# Designing a nanobody against a nitroreductase

The target is a nitroreductase from candidate phyla bacteria, possibly a single domain of it: MEKGGIIFFKTKKLDQIKNFYVENFDMEIFLDQKKCVILKYENLLLGFCDSDEVENSGVITFFYESKKEVEKKYEKLKKFITVDLKTNPYFKIYHFYIKDPEGRDVEVQHFLDKISEVC

The starting binder is a nanobody (VHH), numbered sequentially rather than by an antibody scheme: QVQLVETGGGLVQAGGSLRLSCAASGNIFSYMIVGWYRQAPGKQRELVAAIISSGDTAYADSVQGRFTISRDNAKNAVYLQMNSLTPEDTAVYFCNADRDRPSYGVPPTDYWGQGTQVTVSS

Structure prediction before any mutation:
């Protein structure tokens, strides 16, 4: 991939945060720069940089092709859930939320209306 | 902050009707999505009907044409009229108010009632 976007966050727990997203969201190491790591899942690039501060506002959203895939993540991530699984009829999504180890809001969802290809 | 209390559940014969009410202790804001969800034993909670901020309604396919959601903002209440009930409608019914409107950088929060049991006998 020779062009794209990266969203960066400051973290105080670089290795723990890296492992959290690799293990729970199938992210792969795109680039390891020691002070920073960039993780990749499909078209999403997340960077985390070692810091004395934590940046944990905003929402990181992972979306999947079926309700069943969301339910699979729901059972795996049950101990981290902060907003329970339901259909949101305003956005027409089937989703839940967790927090990562530094309190970042992470949404897991399925779009209920058919959408064209994302990429 | 917002407390939701469901009433109107009970036992009813197949083909019968029930009307569920959800009373709120706080305002049901004009920006909130308010609705009914149900959970049968061993199943995930599913949407039954909702009324969104514009006043538009949404229904699960399984209840379309049989159930009607309405709200009365002056009484701070939401209703679910359930007609032509079948045993498959047996579940605990929950009222939900969701503050998940388009709002950047703020995670959604929602409020659930305790639920009311609906049992439809054959």
């Amino acid at each position: 991939m020779e062009k794209g976007g990266i969203i960066f966050f400051k973290t105080k727990k670089l290795d723990q945060i890296k492992n959290f997203y690799v293990e729970n969201f199938d992210m792969e190491i795109f680039l390891d720069q020691k002070k920073c790591v960039i993780l990749k899942y499909e078209n999403l690039l997340l960077g985390f940089c070692d810091s004395d501060e934590v940046e944990n506002s905003g929402v990181i959203t992972f979306f999947y092709e079926s309700k069943k895939e969301v339910e699979k993540k729901y059972e795996k991530l049950k101990k981290f859930i902060t907003v329970d699984l339901k259909t949101n009829p305003y956005f027409k999504i089937y989703h839940f939320y967790i927090k990562d180890p530094e309190g970042r809001d992470v949404e897991v969802q399925h779009f209920l209306d058919k959408i064209s290809e994302v990429c | 902050q917002v407390q939701l209390v469901e009433t109107g559940g009970g036992l009813v014969q197949a083909g019968g009707s029930l009307r569920l009410s959800c009373a709120a202790s706080g305002n049901i804001f004009s920006y909130m999505i308010v609705g009914w969800y149900r959970q049968a034993p061993g199943k995930q909670r599913e949407l039954v009907a909702a009324i969104i901020s514009s006043g538009d309604t949404a229904y699960a396919d399984s209840v379309q044409g049989r159930f009607t959601i309405s709200r009365d903002n002056a009484k701070n209440a939401v209703y679910l009229q359930m007609n032509s009930l079948t045993p498959e409608d047996t579940a605990v019914y929950f009222c939900n108010a969701d503050r998940d409107r388009p709002s950047y950088g703020v995670p959604p929060t929602d409020y659930w009632g305790q639920g009311t049991q609906v049992t439809v006998s054959s």

All structures and outcomes here are computational predictions, and none comes from an experiment.

## CDR3 and the target's strands

The first candidate makes the swap P108E in the binder's CDR3, where Pro108 rests against target Tyr97. Predicted binding is far weaker than for the starting design, which remains the baseline, the best design so far. The model cannot place the variant reliably on the target. A likely reason is that glutamate brings a charge to a nonpolar contact and gives up proline's restraint on the loop.

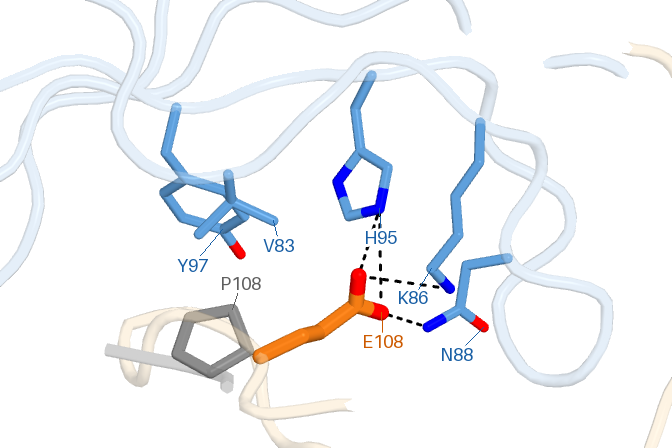
P108E with target Val83, Lys86, Asn88, His95 and Tyr97, showing the old side chain in gray, the new one in orange and target residues in blue. Throughout, dashed lines are the polar contacts of just the one model drawn; the description keeps to bonds found in a majority of the models.

N96Q/G105N changes two CDR3 positions. Binder Asn96 lies against target Lys86, while Gly105 has no lasting contact with the target. This candidate is a much poorer predicted binder, with no dependable docking, and is dropped. The longer glutamine may crowd the lysine, or the loop may need glycine's freedom at position 105; the paired swaps cannot be separated.

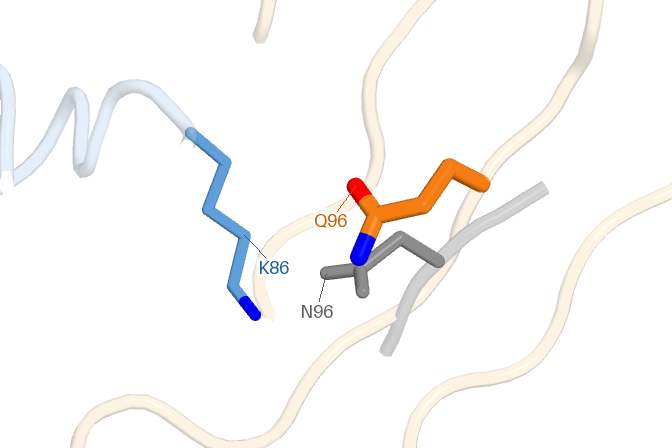
N96Q beside target Lys86.

D110L replaces a CDR3 aspartate that forms a salt bridge with target Lys86. The swap is predicted to destabilize the complex severely, so the baseline stands. No clear binding mode emerges. Leucine is close to aspartate in size but uncharged, which suggests that filling the space cannot substitute for pairing with the lysine.

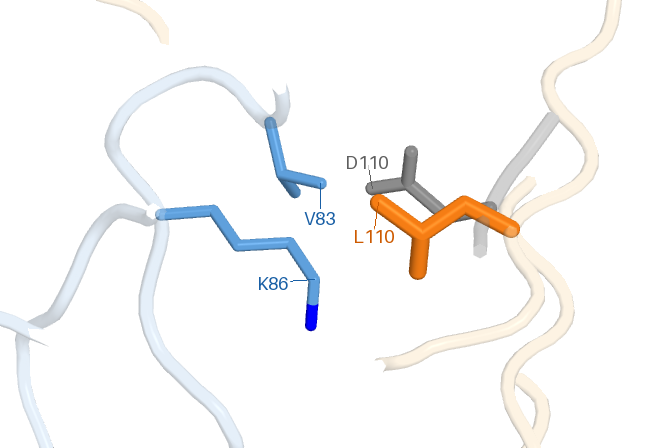
D110L near target Val83 and Lys86.

D110K puts a positive charge in place of the same partner of target Lys86. Predicted affinity is far lower, and this swap is also discarded. The binder's placement is again uncertain. Two neighboring lysines would be expected to repel, but since neutral leucine fares badly too, the simplest shared explanation is the lost salt bridge.

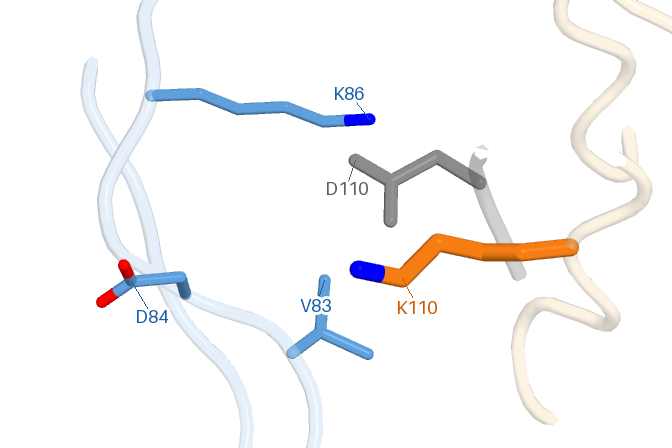
D110K near target Val83, Asp84 and Lys86.

G105P alters the CDR3 glycine alone, a residue that makes no consistent contact with the target. The result is a poorer predicted binder without a well-defined position, and Gly105 stays. Glycine allows backbone angles that most residues disfavor, so it may shape the loop for its neighbors. That would fit the earlier asparagine variant as well.

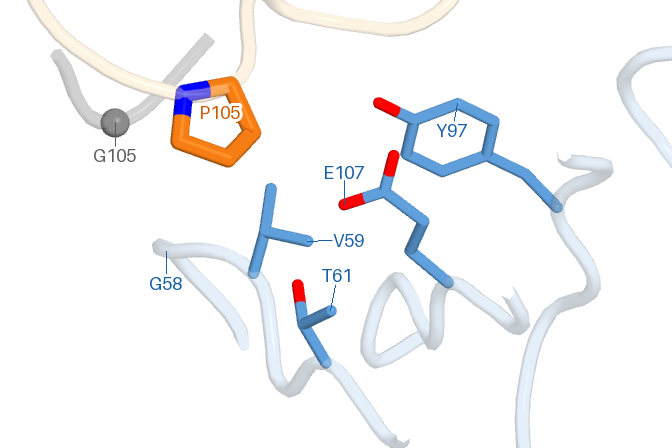
G105P laid onto the earlier design's pose, with target Gly58, Val59, Thr61, Tyr97 and Glu107.

In D98N/R101V, both swaps fall in CDR3. Binder Asp98 lies against target Lys86 and forms a salt bridge with it, whereas Arg101 only grazes target Tyr90 and Phe91. Predicted binding is weaker, and neither swap is kept. The docking is too uncertain to give new contacts. Asparagine keeps aspartate's shape without its charge, making the lost bridge a plausible cause, though the valine may contribute.

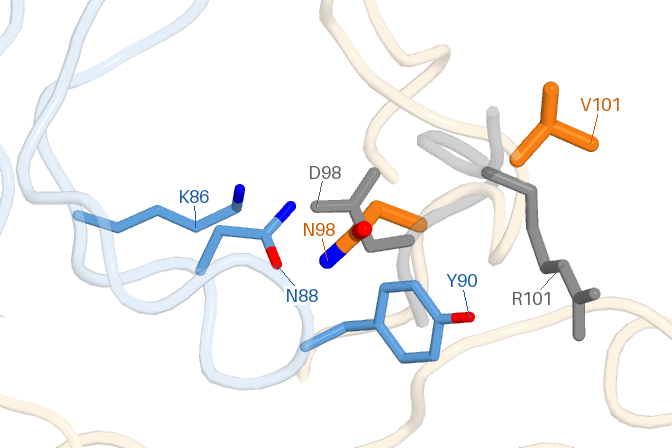
D98N/R101V with target Lys86, Asn88 and Tyr90.

## The CDR loops around target Lys86 to Phe91

Y31F removes the hydroxyl from a CDR1 tyrosine that has no regular contact with the target. The candidate is a far better predicted binder and becomes the baseline. Phe31 makes no regular contact either, but binder Met32 now meets target Tyr90, while binder Ala50 loses touch with target Pro89. The swap may act indirectly by changing how CDR1 sits, although these small contact changes do not explain so large an effect.

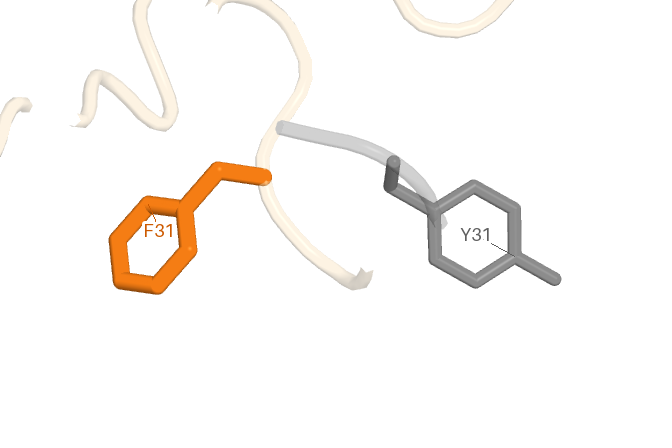
Y31F with the old binder laid onto the new pose, and no target residue close enough to draw.

A58L/N96E changes Ala58 in CDR2, which touches target Pro89 in the new baseline, and Asn96, the CDR3 neighbor of target Lys86. Together the swaps are predicted to destabilize the complex greatly, and both are dropped. No reliable arrangement of the chains is found. Glutamate might seem a natural partner for lysine, but it could be too long here or too close to the binder's aspartates. Leucine could also crowd the proline.

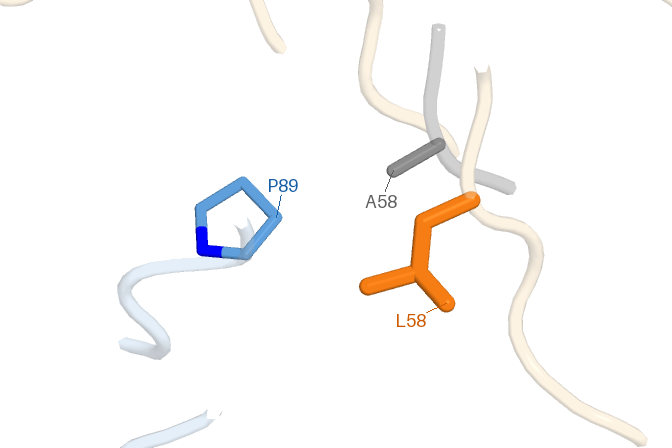
A58L beside target Pro89.

Y104R exchanges a CDR3 tyrosine that has no persistent target contact for arginine. Predicted affinity is essentially unchanged, and the baseline keeps its tyrosine. Arg104 finds no persistent partner either, so in this pose the side chain probably has little bearing on the interface.

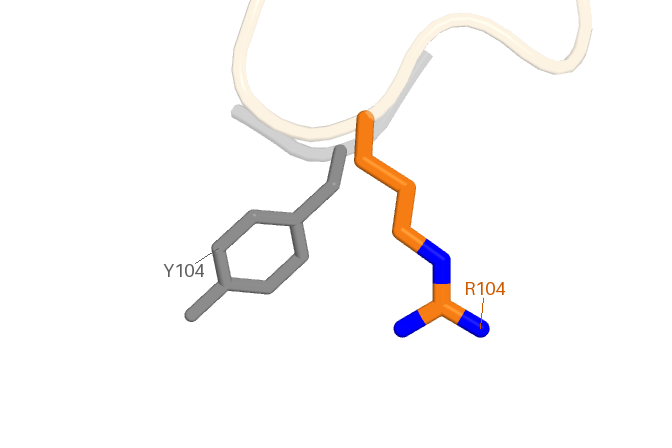
Y104R, with no target residue close enough to draw.

A58G/N96A shrinks the binder side chains that touch target Pro89 and Lys86, respectively. Predicted binding is much weaker, so neither swap carries forward. The model settles on no convincing complex. Trimming both residues may leave gaps against the target, but the cost cannot be assigned to either one.

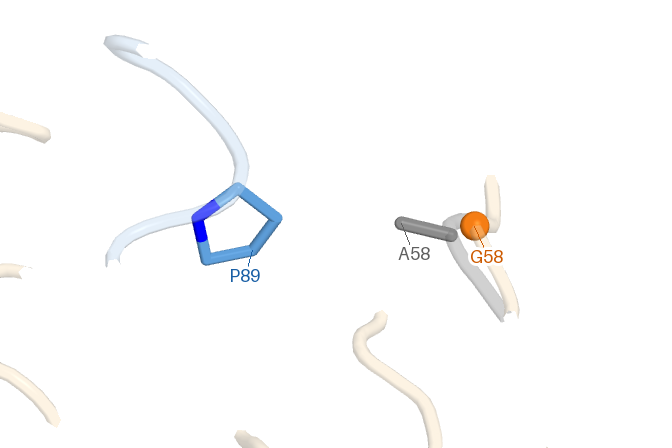
A58G laid onto the earlier design's pose, beside target Pro89.

N96H/P108L enlarges two CDR3 residues: Asn96, against target Lys86, and Pro108, which in this baseline touches target Tyr97 and Asp105. Predicted affinity is lower, and the baseline holds. His96 still meets the lysine, and Leu108 keeps the proline's partners while also reaching target Val83. However, binder Asp98 no longer fits closely against target Lys86. The histidine ring may disturb the residues gathered around the lysine, though the leucine cannot be ruled out. An added contact need not improve a design.

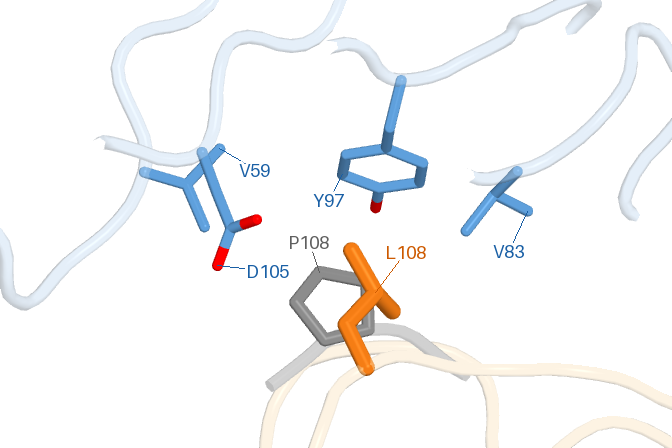
P108L with target Val59, Val83, Tyr97 and Asp105.

## CDR2 and CDR3 along the target's loops and strands

R101L replaces a CDR3 arginine that now leans on target Phe91. The candidate is about as good a predicted binder as the baseline and is not adopted. Leu101 only brushes target Tyr90 and Phe91, while binder Pro108 gains contact with target Val83. The arginine's charge appears dispensable, which lends some support to blaming the lost aspartate in D98N/R101V.

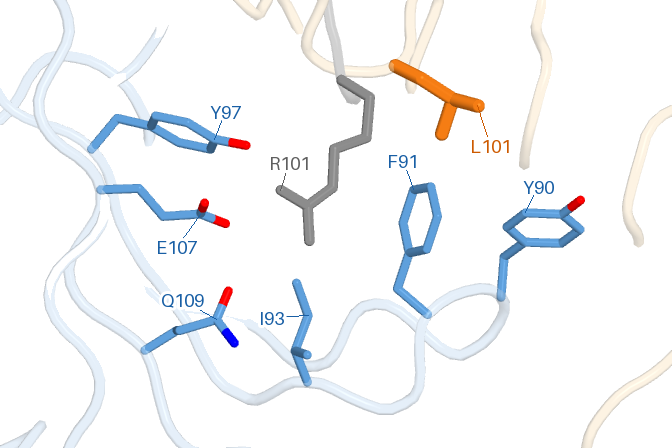
R101L with target Tyr90, Phe91, Ile93, Tyr97, Glu107 and Gln109.

A58V/P102L swaps Ala58 in CDR2, which touches target Pro89, and Pro102 in CDR3, which in this baseline touches target Val59. The pair is predicted to stabilize the complex, and both swaps join Y31F in the new baseline. Val58 stays against the proline, Leu102 has no stable target contact, and binder Ile33 gains contact with target Asn88. Valine may fit the proline ring more snugly than alanine does, or removing Pro102 may let CDR3 relax. Neither swap is tested alone, so the credit belongs to the pair.

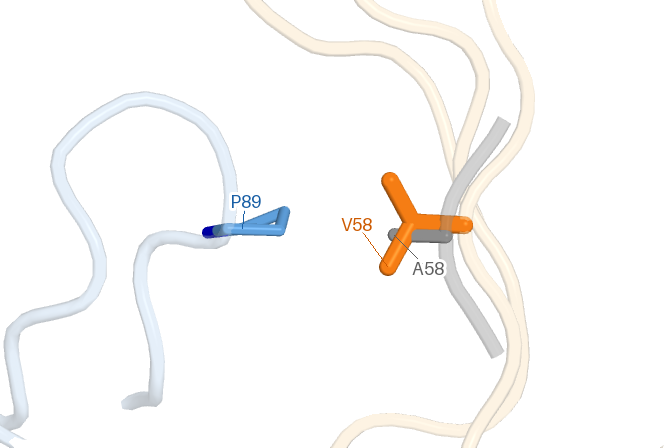
A58V beside target Pro89.

P108I replaces the CDR3 proline lying against target Tyr97 and Asp105. Predicted binding is about as strong as before, and Pro108 stays. Ile108 keeps both partners. Elsewhere, binder Asp100 touches and hydrogen-bonds to target Tyr97 and binder Ile52 reaches target Pro89, but the salt bridge from framework Arg45 to target Asp84 is lost. These changes may offset one another. Since isoleucine is tolerated, the trouble with glutamate here probably lies more in its charge than in the loss of proline's rigidity.

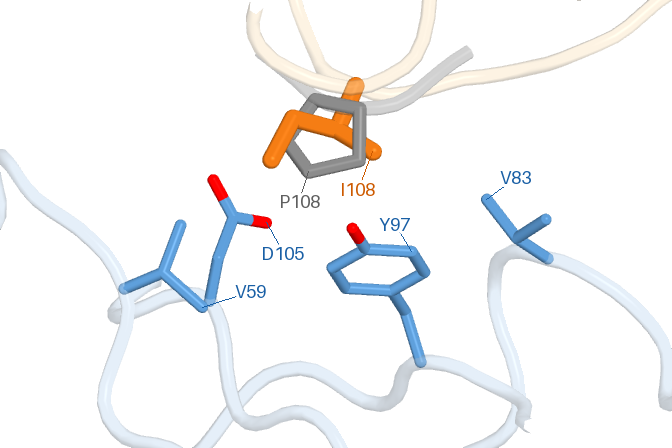
P108I with target Val59, Val83, Tyr97 and Asp105.

I52A/N96E shortens Ile52 in CDR2, which rests on target Tyr90, and puts glutamate in place of Asn96 beside target Lys86. This is a far poorer predicted binder, and both swaps are set aside. Its position on the target is unresolved. Alanine may leave the tyrosine ring uncovered, but N96E is common to this candidate and A58L/N96E, so the glutamate could account for both results.

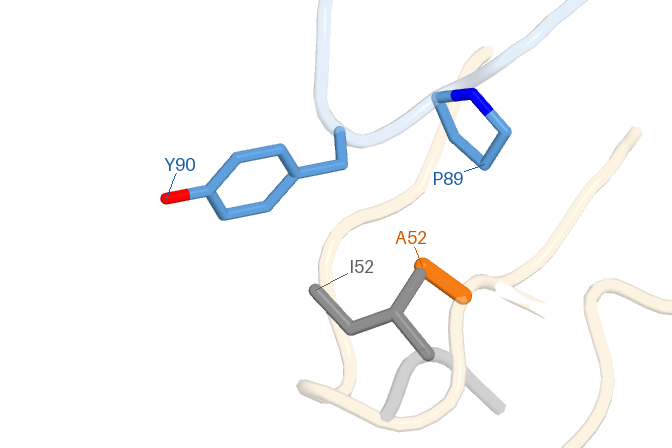
I52A near target Pro89 and Tyr90.

## CDR3 near target Phe91 and Glu107

R101Y replaces the CDR3 arginine, which in the current baseline forms a salt bridge with target Glu107. Predicted affinity hardly moves, and the baseline is retained. Tyr101 lies against target Tyr97 and hydrogen-bonds to it, while binder Leu102 picks up target Phe91. The new contacts may compensate for the bridge. As with leucine, position 101 seems to accept quite different side chains.

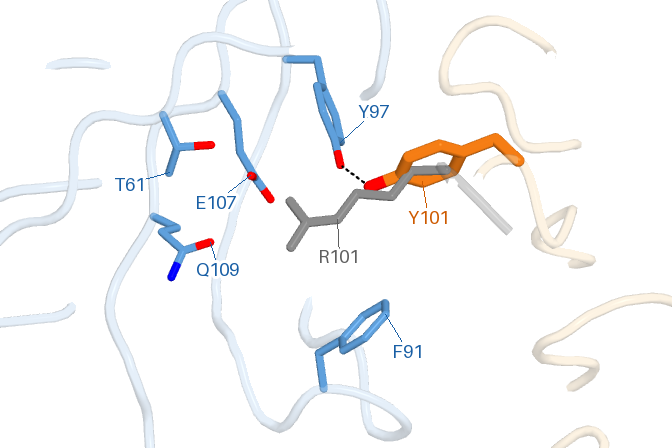
R101Y with target Thr61, Phe91, Tyr97, Glu107 and Gln109.

Y104R returns, this time on the baseline that carries A58V/P102L, where binder Tyr104 still has no lasting target contact. Predicted binding is stronger, and the swap is kept. The pose shifts, and Arg104 lies against target Phe91, forms a salt bridge with target Glu107 and hydrogen-bonds to target Gln109. Binder Ala50, Leu102 and Pro107 gain contacts with target Pro89, Tyr90 and Tyr97, respectively. Binder Met32 leaves target Tyr90 and Phe91, and binder Ile33 leaves target Asn88.

Arginine suits this patch because its long side chain can lie along an aromatic ring while its charged tip reaches polar groups. The same swap made no real difference earlier, so the intervening pair, perhaps through the loss of nearby Pro102, probably lets it reach these partners.

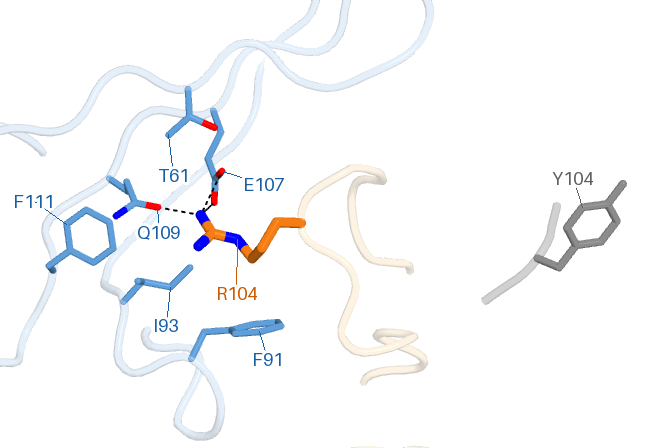
Y104R with the old binder laid onto the new pose, near target Thr61, Phe91, Ile93, Glu107, Gln109 and Phe111.

## The whole interface

The best design overall carries Y31F/A58V/P102L/Y104R. It is a far better predicted binder than the starting nanobody, and its interface is modelled with confidence.

Its sequence is: QVQLVETGGGLVQAGGSLRLSCAASGNIFSFMIVGWYRQAPGKQRELVAAIISSGDTVYADSVQGRFTISRDNAKNAVYLQMNSLTPEDTAVYFCNADRDRLSRGVPPTDYWGQGTQVTVSS

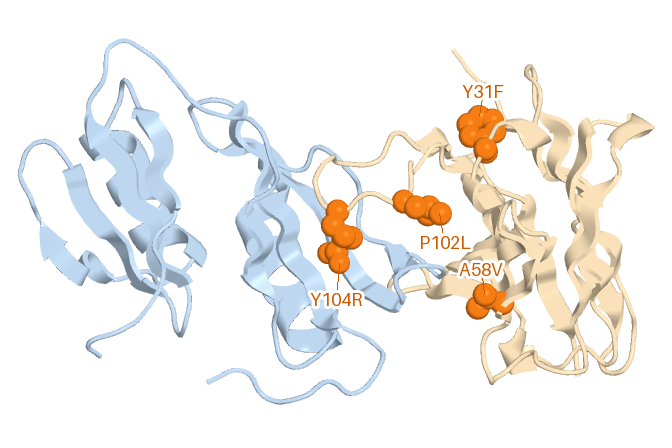
The final complex, with the target in pale blue, the binder in pale orange and side chains that differ from the start as orange spheres.

The predictions favor a binder that surrounds target Lys86. Binder Asp98 and Asp110 supply salt bridges, while Asn96 and framework Tyr37 and Trp112 enclose the side chain. Keep both negative charges, with the firmest evidence for Asp110. Asn96 is also best left alone: every candidate that changes it is a poorer predicted binder, although each carries a second swap. Nearby, binder Tyr37 hydrogen-bonds to the backbone of target Thr87, and binder Arg45 pairs with target Asp84.

The target loop from Pro89 to Phe91 appears to want nonpolar cover, provided by binder Ile33, Ala50 and Val58 at the proline and by Ile52 and Leu102 at the aromatic rings. Around target Val83 and Tyr97, the predictions favor proline or isoleucine at binder position 108 and disfavor glutamate. Target Glu107 and Gln109 suit an arginine at binder position 104, provided the loop can deliver it, while position 101 is comparatively permissive.

Away from direct contact, the predictions favor phenylalanine over tyrosine at binder position 31 and retaining Gly105, probably for their effects on loop shape. Above all, they argue against neutralizing, reversing or crowding the binder's charges around target Lys86.